# Designing a Minibinder Against an NlpC/P60 Family Protein

Our target is an NlpC/P60 family protein from *Ruminobacter*, possibly a single domain of a longer protein. Many members of this family cut the peptidoglycan of bacterial cell walls.

Target sequence: MRSINDYLLNKHTPNGRIFPNLDCWGLIVDFYREQLGIQLNEYTDLDSKCMGKGFMKERDSGRFVETKEPENGDIIAFFSNARLYHVGIYINGRILHTSQAKNCRYERLERTGLHTIRFYHYVRN

The site we care about brings two surfaces together. One is greasy: I4, Y7 and L8 on a helix, with F31, L36, I91 and L96 nearby. The other is positively charged: R94 and R108 on strands, and R111 on a helix. Loop residues M1, R2, S3, N72 and N92 fill in around them.

The binder is an 85-residue minibinder made of helices.

Starting binder: SAREEEVREVLKLLEKELGRPLPKSAKEIIAKAVNKNFRKAIAEVEKILKASGASSSAVSRVVDLLYLFFFLLFQREKNRRERER

Modelled complex:
């Protein structure tokens, strides 16, 4: 079971799916498996921009529904000009996520005018 | 126990983030909260750290880490109980 220190050791790795070398989607797959007991599709793709292409495929398959009132464990999706570029995990008004520049961190949601944030809830069966 | 070791590890992480030792009262509140309502405990710790003269940004980072720490602990306990049902 992963501790807080284990998550903070994650090093952002393009298309990474093996802890602690994860990209933004890889972190969500790892979290869902380890903390929620849900196996998401890994969608390994070396041309991926670490932008959550895996999330887009899971959403398009009906595994996630958009919500305006996020709950712990929901996905936070970041859009710029209607294009998804980043994903993370909503926990207590904050985001657990990893990115190339800063690696894994847990911080308050940034509210800028440069992106749109949408929340998605996992749908079982 | 593994829970006690995990508490010790997070206290070290919080002291590193704060840039100074945690007051004894804050450590005691954190250790007791693993079995109680952690939101009240976090609010009490935040108050103690602000009164100790720690910078606002350092206190904010410690508070964020405490929210994550307690979430992971309680999610682990929830998963254990669901398996026992």
């Amino acid at each position: 079971m992963r501790s807080i220190n284990d998550y903070l050791l994650n090093k952002h790795t393009p298309n990474g799916r093996i802890f602690p070398n994860l990209d933004c989607w890889g972190l969500i797959v790892d979290f869902y498996r380890e903390q929620l007991g849900i196996q998401l599709n890994e969608y390994t793709d070396l041309d991926s921009k670490c932008m959550g292409k895996g999330f887009m495929k899971e959403r398009d398959s009906g595994r996630f529904v958009e919500t305006k009132e996020p709950e712990n464990g929901d996905i936070i999706a970041f859009f710029s000009n209607a294009r998804l570029y980043h994903v993370g995990i909503y926990i207590n008004g904050r985001i657990l996520h990893t990115s190339q520049a800063k690696n894994c961190r847990y911080e308050r949601l940034e509210r800028t005018g440069l992106h749109t944030i949408r929340f998605y809830h996992y749908v079982r069966n | 126990s593994a829970r006690e070791e995990e508490v010790r590890e997070v206290l070290k992480l919080l002291e590193k983030e704060l840039g100074r030792p945690l007051p004894k009262s804050a450590k005691e509140i954190i250790a007791k909260a693993v079995n109680k309502n952690f939101r009240k405990a976090i609010a009490e710790v935040e108050k103690i750290l602000k009164a100790s003269g720690a910078s606002s940004s350092a206190v904010s980072r410690v508070v964020d880490l405490l929210y994550l720490f307690f979430f992971l602990l309680f999610q682990r306990e929830k998963n254990r109980r669901e398996r026992e049902r």

Helix 4 of this binder does most of the work. Its L65, L68, F69 and L72 all meet the target's I4, while D64 forms salt bridges with the target's R94 and R108. Helix 1 adds L13, which sits against I4 and L8.

Everything here, structures and binding outcomes alike, is computed; nothing has been measured. At each step we mutate the best design so far, the incumbent, and compare the result with it.

## Step 1: F71Y/R76K/N79V

The starting binder is altered by F71Y/R76K/N79V. Its predicted grip on the target is thereby kept about as it was, and the start remains the incumbent.

All of these positions lie on helix 4. Y71 keeps the contacts F71 makes with the target's F31, N72 and I91, and K76 still rests on M1, as R76 does. N79 gives up a hydrogen bond to the backbone of the target's Q35, and V79 touches M1 instead. The likely reason for the even result is that two of the swaps are conservative: one aromatic for another, one positive charge for another.

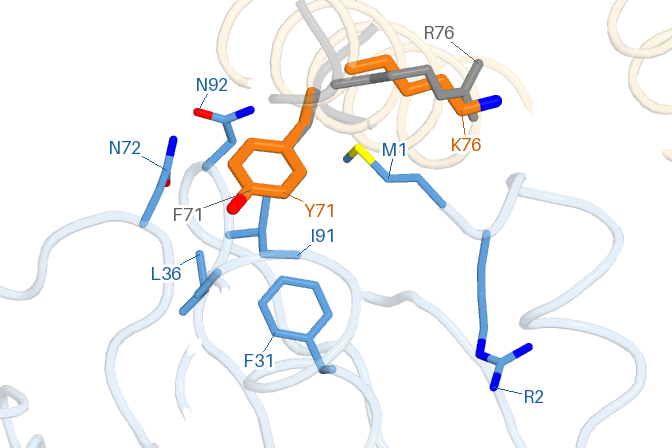
F71Y and R76K near the target's M1, F31, N72 and I91, with the old side chains in gray, the new ones in orange and the target's residues in blue. Here and below, any dashes link polar atoms that lie close in one sampled model; the text goes by what most predictions agree on, which may be fewer bonds.

## Step 2: S60D/R76K

Carrying S60D/R76K, the binder is predicted to attach to the target more firmly. Both mutations are carried forward in a new incumbent.

Position 60 is on helix 4, facing the target's arginines. S60 makes a hydrogen bond to R108; D60 makes salt bridges with R108 and R111. K76 stays against M1, just as R76 does. A negative charge suits this positive patch, which probably helps, though the mutations arrive together and the gain can't be strictly assigned to either.

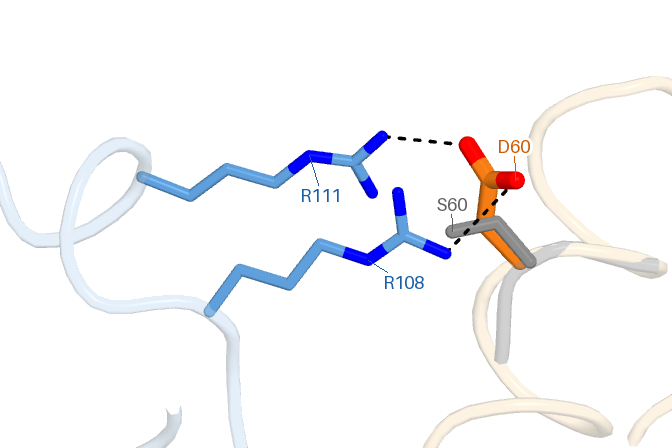
S60D beside the target's R108 and R111.

## Step 3: R39T/L72H

Next is the binder carrying R39T/L72H, which by prediction falls far behind the incumbent in binding the target. The incumbent stays.

R39, on helix 3, has only a marginal contact with the target's N92, and T39 has no steady one. L72, on helix 4, nestles against the target's I4, Y7 and Q35. H72 keeps I4, adds S3 and a hydrogen bond to Q35, but loses Y7. Further off, L13 lets go of I4 and L8, and L65 lets go of I4. A polar histidine is probably a poor stand-in for leucine on such a greasy surface, though R39T may also contribute.

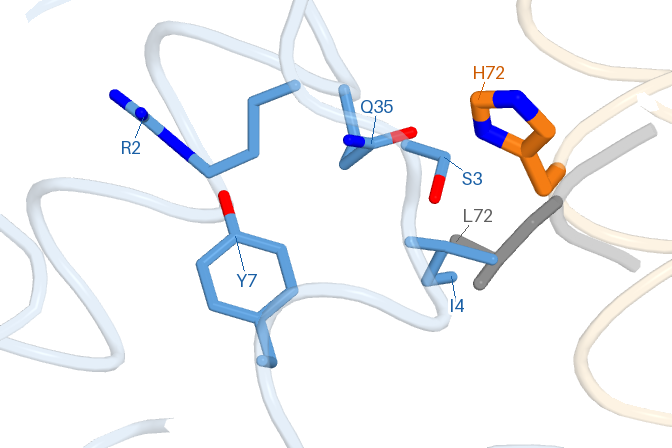
L72H near the target's S3, I4, Y7 and Q35.

## Step 4: D60E/D64N

With D60E/D64N in place, the binder is predicted to underperform the incumbent, which therefore stays.

Both residues are on helix 4, facing the arginines. D60 bridges to the target's R108 and R111, whereas E60 keeps only the bridge to R108. D64 has salt bridges with R94 and R108; N64 has a hydrogen bond to R94 and still touches Y106. Asparagine carries no charge, so a weaker electrostatic hold is the natural inference, but the two changes can't be separated.

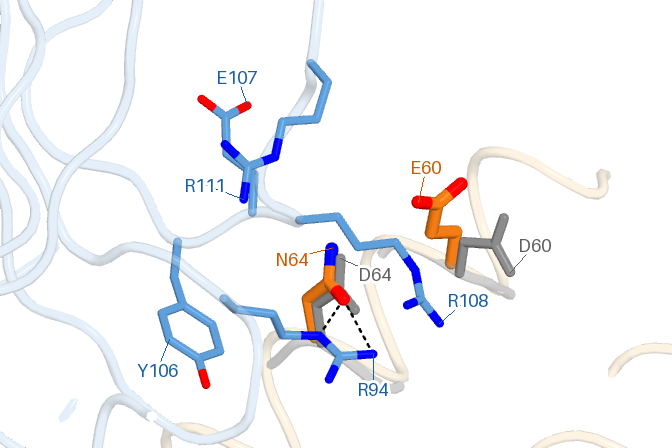
D60E and D64N among the target's R94, Y106, R108 and R111.

## Step 5: E9K/D64F

The binder is altered by E9K/D64F. Its grip on the target is thereby much loosened, according to the prediction, and the incumbent is unchanged.

In the incumbent, E9 on helix 1 only brushes the target's N5, while D64 is bridged to R94 and R108. The model can't place this variant on the target with any certainty, so there are no new contacts to read. Phenylalanine has no charge to offer those arginines, which may be part of the problem.

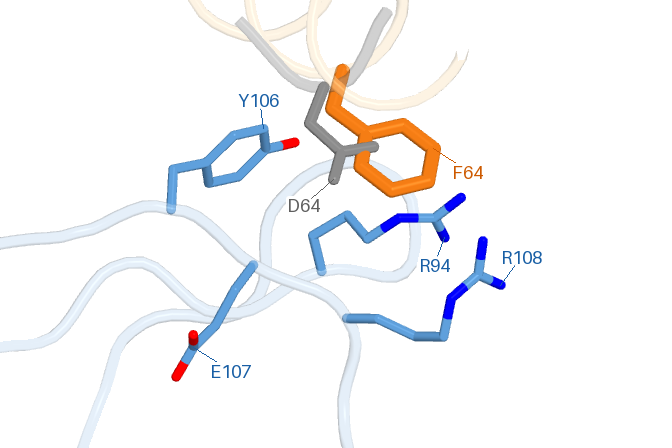
D64F near the target's R94, Y106 and R108.

## Step 6: L11F/V62I

Carrying L11F/V62I, the binder is expected to attach to the target with about equal firmness. The incumbent holds its place.

L11 is on helix 1 and V62 on helix 4, and neither has a steady contact with the target. The same is true of F11 and I62. Both changes swap one greasy side chain for another away from the interface, which fits the flat result.

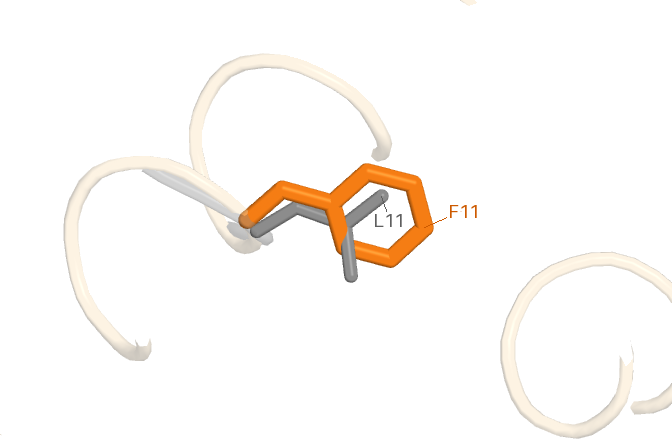
L11F, with no target residue close enough to be drawn.

## Step 7: D60T/L72K/K76E

Here the binder carries D60T/L72K/K76E, and the computation has it binding the target far less well than the incumbent. Nothing is carried forward.

All three positions are on helix 4. In the incumbent, D60 bridges to the target's R108 and R111, L72 sits against I4, Y7 and Q35, and K76 rests on M1. The variant's own placement is too uncertain to interpret. A charged lysine is likely to be costly where leucine meets a greasy surface, but with three mutations at once the blame stays shared.

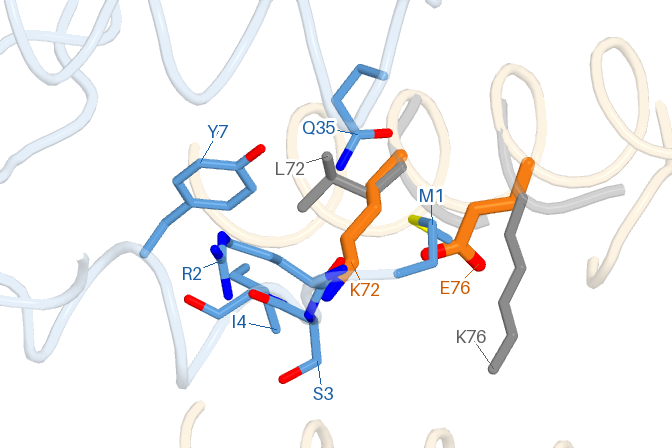
L72K and K76E, laid onto the earlier design's pose, near the target's M1, I4, Y7 and Q35.

## Step 8: D64Q/L72I

With D64Q/L72I in place, the binder is predicted to underperform the incumbent by a wide margin. The incumbent stays.

I72 keeps the contacts of L72 with the target's I4, Y7 and Q35. Q64 still touches R94 and Y106, but the salt bridges of D64 with R94 and R108 are gone. Nearby, D60 loses its bridge to R111, and Q75 loses its hydrogen bond to the backbone of Q35. L68 picks up L96, Q75 picks up L36, and K76 gains a hydrogen bond to the backbone of R2. The loss of negative charge at 64 is the likelier culprit, though L72I isn't cleared.

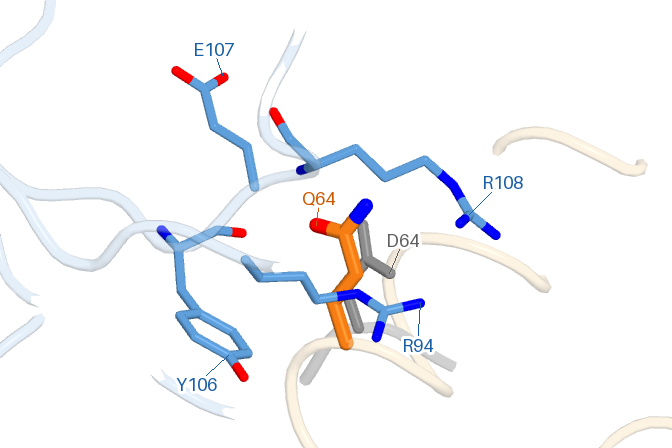
D64Q near the target's R94, Y106 and R108.

## Step 9: R39H/L68I

The binder is altered by R39H/L68I. Its modelled grip on the target is thereby loosened severely, and the incumbent remains in place.

L68 is on helix 4, against the target's I4 and Y106, and I68 touches the same pair. H39 has the same marginal contact with N92 that R39 has, and L72 even gains S3. The contacts simply don't explain a drop of this size.

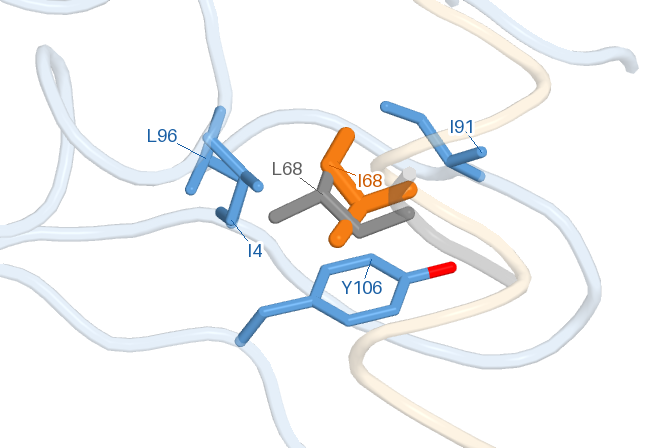
L68I near the target's I4 and Y106.

## Step 10: A2E/F71Y

Carrying A2E/F71Y, the binder is predicted to attach to the target about as firmly as before. The incumbent isn't replaced.

Position 2, on helix 1, has no steady contact with the target as either alanine or glutamate. Y71 again holds the target's F31, N72 and I91, as F71 does. Both residues are aromatic and of similar size, which probably explains why the exchange costs so little here.

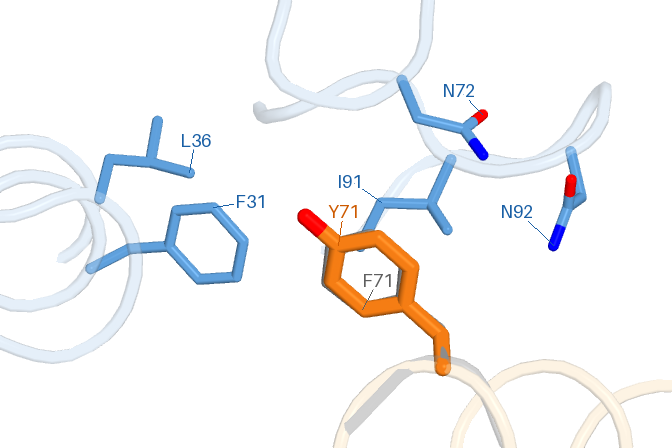
F71Y near the target's F31, N72 and I91.

## Step 11: D60E/D64N/L72V

Now the binder carries D60E/D64N/L72V, and it is predicted to do far worse than the incumbent in binding the target. The incumbent stays.

This is step 4 with L72V added. E60 and N64 make the same contacts as they do there: a salt bridge from E60 to the target's R108, and a hydrogen bond from N64 to R94. V72 keeps I4 but loses Y7 and Q35, and L13 loses L8. Since step 4 shows a smaller predicted loss, L72V appears to add harm of its own on this background, plausibly because valine is smaller than leucine and covers less greasy surface.

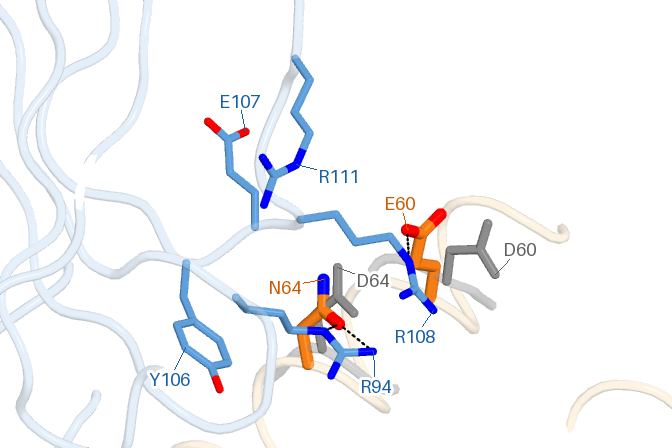
D60E and D64N, as placed in this variant, near the target's R94, Y106, R108 and R111.

## Step 12: V63W/L65F

With V63W/L65F in place, the binder is predicted to roughly match the incumbent, so neither mutation is carried forward.

Both positions are on helix 4. V63 is only loosely near the target's R94 and R108, while W63 settles against R94. L65 touches I4; F65 touches I4, L8 and Y106. Y67 trades its contact with R94 for I91 and a hydrogen bond to N72, and L72 gains S3. The larger side chains reach more of the target, yet the prediction shows no clear benefit, and the contacts don't say why.

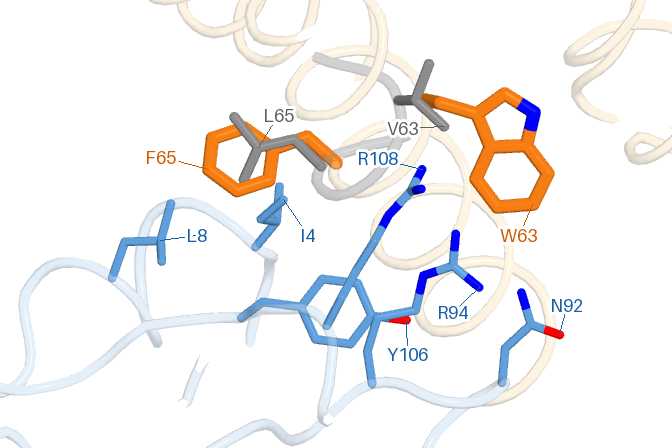
V63W and L65F near the target's I4, L8, R94 and Y106.

## Step 13: D64K/N79Q

The binder is altered by D64K/N79Q. Its predicted grip on the target is thereby greatly loosened, and the incumbent stands.

In the incumbent, D64 bridges to the target's R94 and R108, and N79 has a hydrogen bond to the backbone of Q35. The variant gets no trustworthy placement, so its contacts stay unknown. Lysine puts a positive charge where the target is already positive, and repulsion is a reasonable inference. N79Q may matter too.

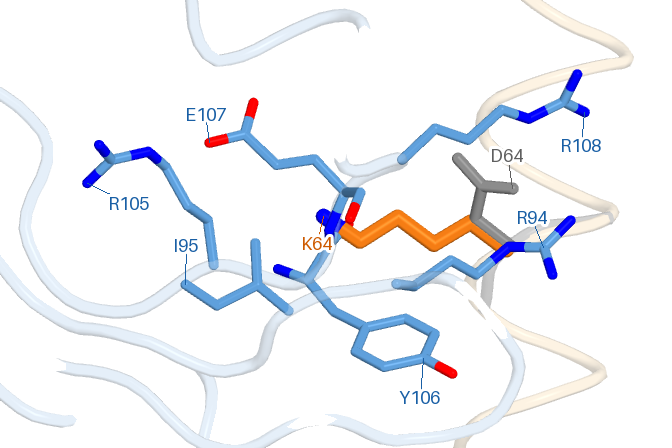
D64K, laid onto the earlier design's pose, near the target's R94, Y106 and R108.

## Step 14: E9F/D64E/F71N

Carrying E9F/D64E/F71N, the binder is predicted to attach to the target far less firmly. The incumbent carries on.

E9 has a faint contact with the target's N5, D64 holds the arginines, and F71 lies against F31, N72 and I91. Once more, the model can't settle on how this variant sits. D64E keeps the negative charge, so charge alone doesn't account for the fall. F71N replaces a large aromatic ring with a small polar group, which may hurt, but the mutations can't be untangled.

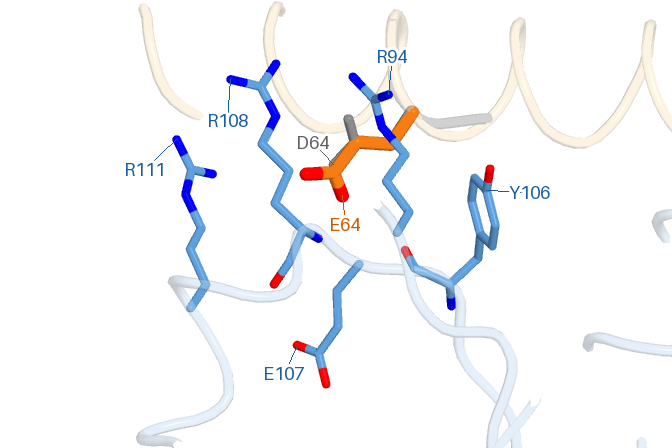
D64E, laid onto the earlier design's pose, near the target's R94, Y106 and R108.

## Step 15: D60H/F69P

This time the binder carries D60H/F69P, and the prediction puts it far below the incumbent in binding the target. The incumbent is kept.

D60 bridges to the target's R108 and R111, and F69 touches I4, both from helix 4. No reliable placement emerges for the variant. Proline tends to disrupt a helix, and helix 4 carries most of the interface, so F69P is a plausible cause; losing the acid at 60 may add to it.

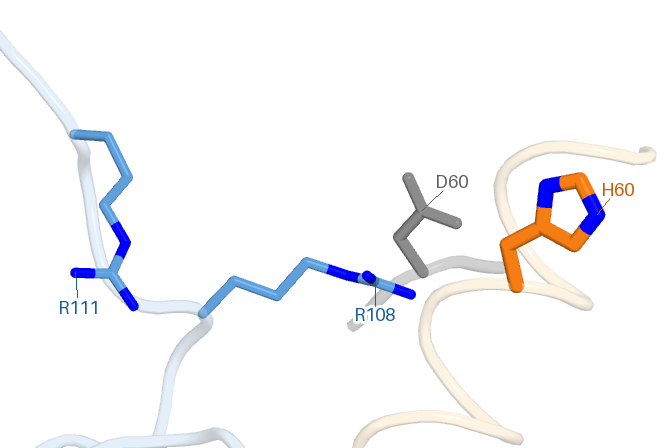
D60H near the target's R108 and R111.

## Step 16: V10A/L65M

With V10A/L65M in place, the binder is predicted to underperform the incumbent, which stays.

V10, on helix 1, lightly touches the target's I4, and A10 has no steady contact. L65 sits on I4, whereas M65 only grazes I4 and L8. L13 also loses L8. The greasy contact thins out overall, a likely reason for the loss, though the two mutations share it.

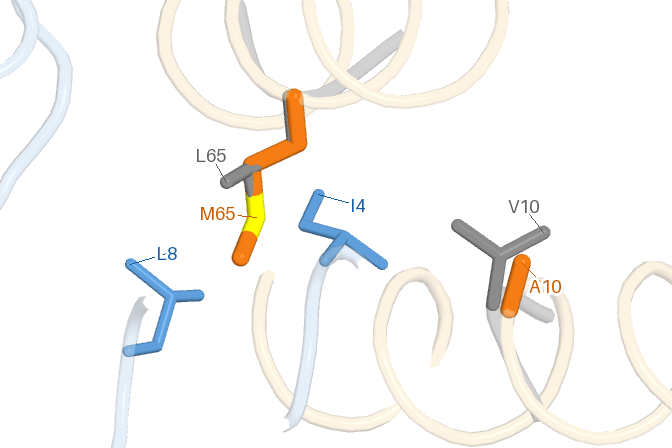
V10A and L65M near the target's I4 and L8.

## Step 17: L68V/Q75K

The binder is altered by L68V/Q75K. Its grip on the target is thereby much loosened, in the model's estimate, and the incumbent doesn't change.

V68 keeps L68's contacts with the target's I4 and Y106 and adds I91. Q75 has a hydrogen bond to the backbone of Q35; K75 loses it and leans on L36 instead. Elsewhere, L65 gains Y106, the backbone of Y67 gains a hydrogen bond to N92, and D64 loses Y106. The lost hydrogen bond at 75 may contribute, but it hardly seems enough to explain so large a drop.

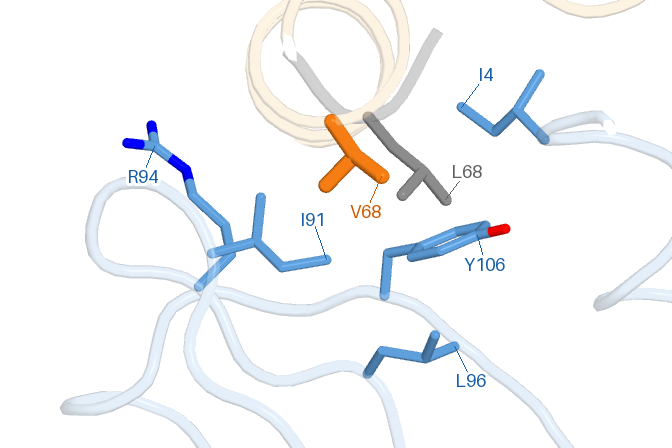
L68V near the target's I4, I91 and Y106.

## Step 18: F38P/R39D/F71Y

Carrying F38P/R39D/F71Y, the binder is predicted to attach to the target more firmly. All three mutations join S60D/R76K in a new incumbent.

F38 and R39, on helix 3, are only marginally near the target's N92, and P38 and D39 have no steady contact at all. Y71 keeps F31, N72 and I91. The visible gains lie elsewhere: E9 now has a hydrogen bond to N5, and L68 reaches L8. Against that, L13 loses L8 and L65 loses I4. F71Y makes little difference in step 10, which hints that the helix 3 changes matter more, but the contacts don't show how.

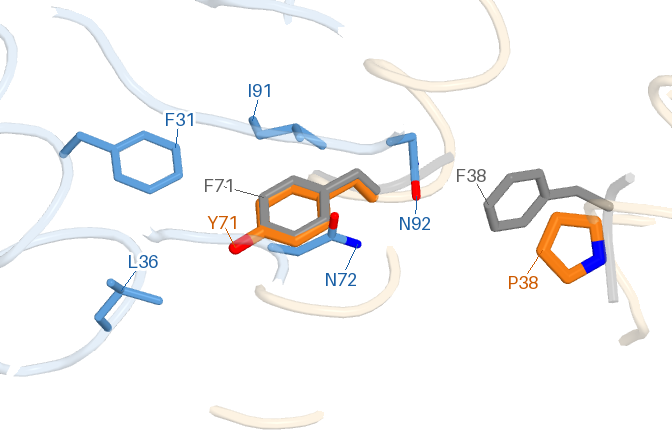
F38P and F71Y, with the target's F31, N72, I91 and N92.

## Step 19: L68F/L72K

Last comes the binder carrying L68F/L72K, which is predicted to fall far short of the incumbent in binding the target. The incumbent remains.

L68 sits against the target's I4, L8 and Y106, and L72 against I4, Y7 and Q35. The variant can't be placed with confidence. As in step 7, a charged lysine at 72 faces a greasy surface, a likely handicap, though L68F can't be ruled out.

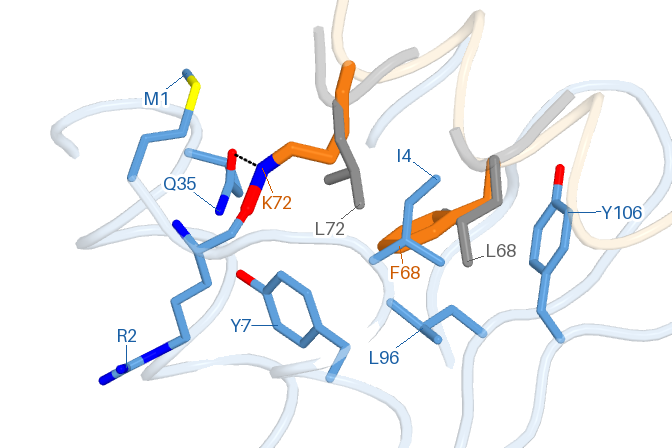
L68F and L72K near the target's I4, Y7, Q35 and Y106.

## The best design

The best design overall is the incumbent from step 18, which carries S60D/R76K/F38P/R39D/F71Y relative to the start. It is predicted to bind far better than the starting binder.

Final binder: SAREEEVREVLKLLEKELGRPLPKSAKEIIAKAVNKNPDKAIAEVEKILKASGASSSAVDRVVDLLYLFFYLLFQKEKNRRERER

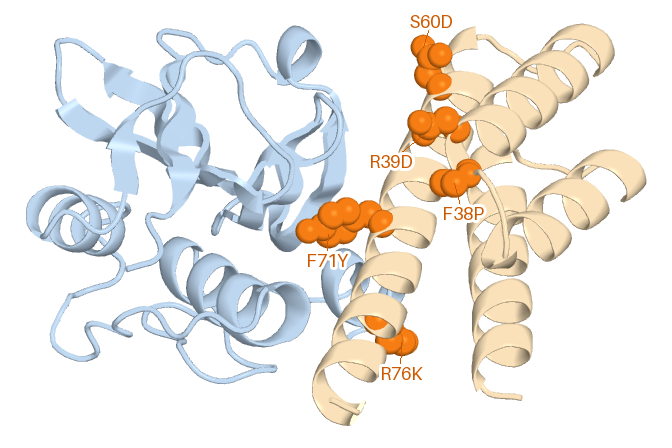
The whole final complex, with the target in pale blue, the binder in pale orange and the side chains that differ from the start as orange spheres.

## What this target wants from a binder

The predictions favor negative charge facing the target's R94, R108 and R111. At binder position 60, aspartate is the best residue seen; glutamate, threonine and histidine all appear in weaker variants. At position 64, aspartate is again the one to keep: asparagine, glutamine, phenylalanine, lysine and even glutamate all come with losses. Every one of those tests includes other mutations, so the pattern is suggestive rather than proven.

They also favor a snug greasy side chain against I4 and its neighbors. Leucine at 72 has the strongest case: histidine, lysine, isoleucine and valine all accompany large losses, and valine is the one whose added harm can be partly isolated. Leucine at 68 looks worth keeping too, since isoleucine, valine and phenylalanine all sit in much weaker variants, always in company. Position 65 seems more forgiving, with phenylalanine tolerated alongside V63W, while methionine appears in a weaker pair.

Position 71 wants an aromatic residue beside F31, N72 and I91. Phenylalanine and tyrosine look interchangeable, while asparagine appears only in a failing combination. At 76, lysine or arginine can rest on M1; glutamate is untested on its own. N79 offers a hydrogen bond to the Q35 backbone, yet valine is tolerated there in step 1, so that bond may not be essential.

What to avoid, then, is positive or uncharged side chains facing the arginines, charge or undersized groups at 72, and proline in the middle of helix 4. Helix 3 is the open question: F38P/R39D comes with a predicted gain that direct contacts don't explain, so it is a lead to test one mutation at a time.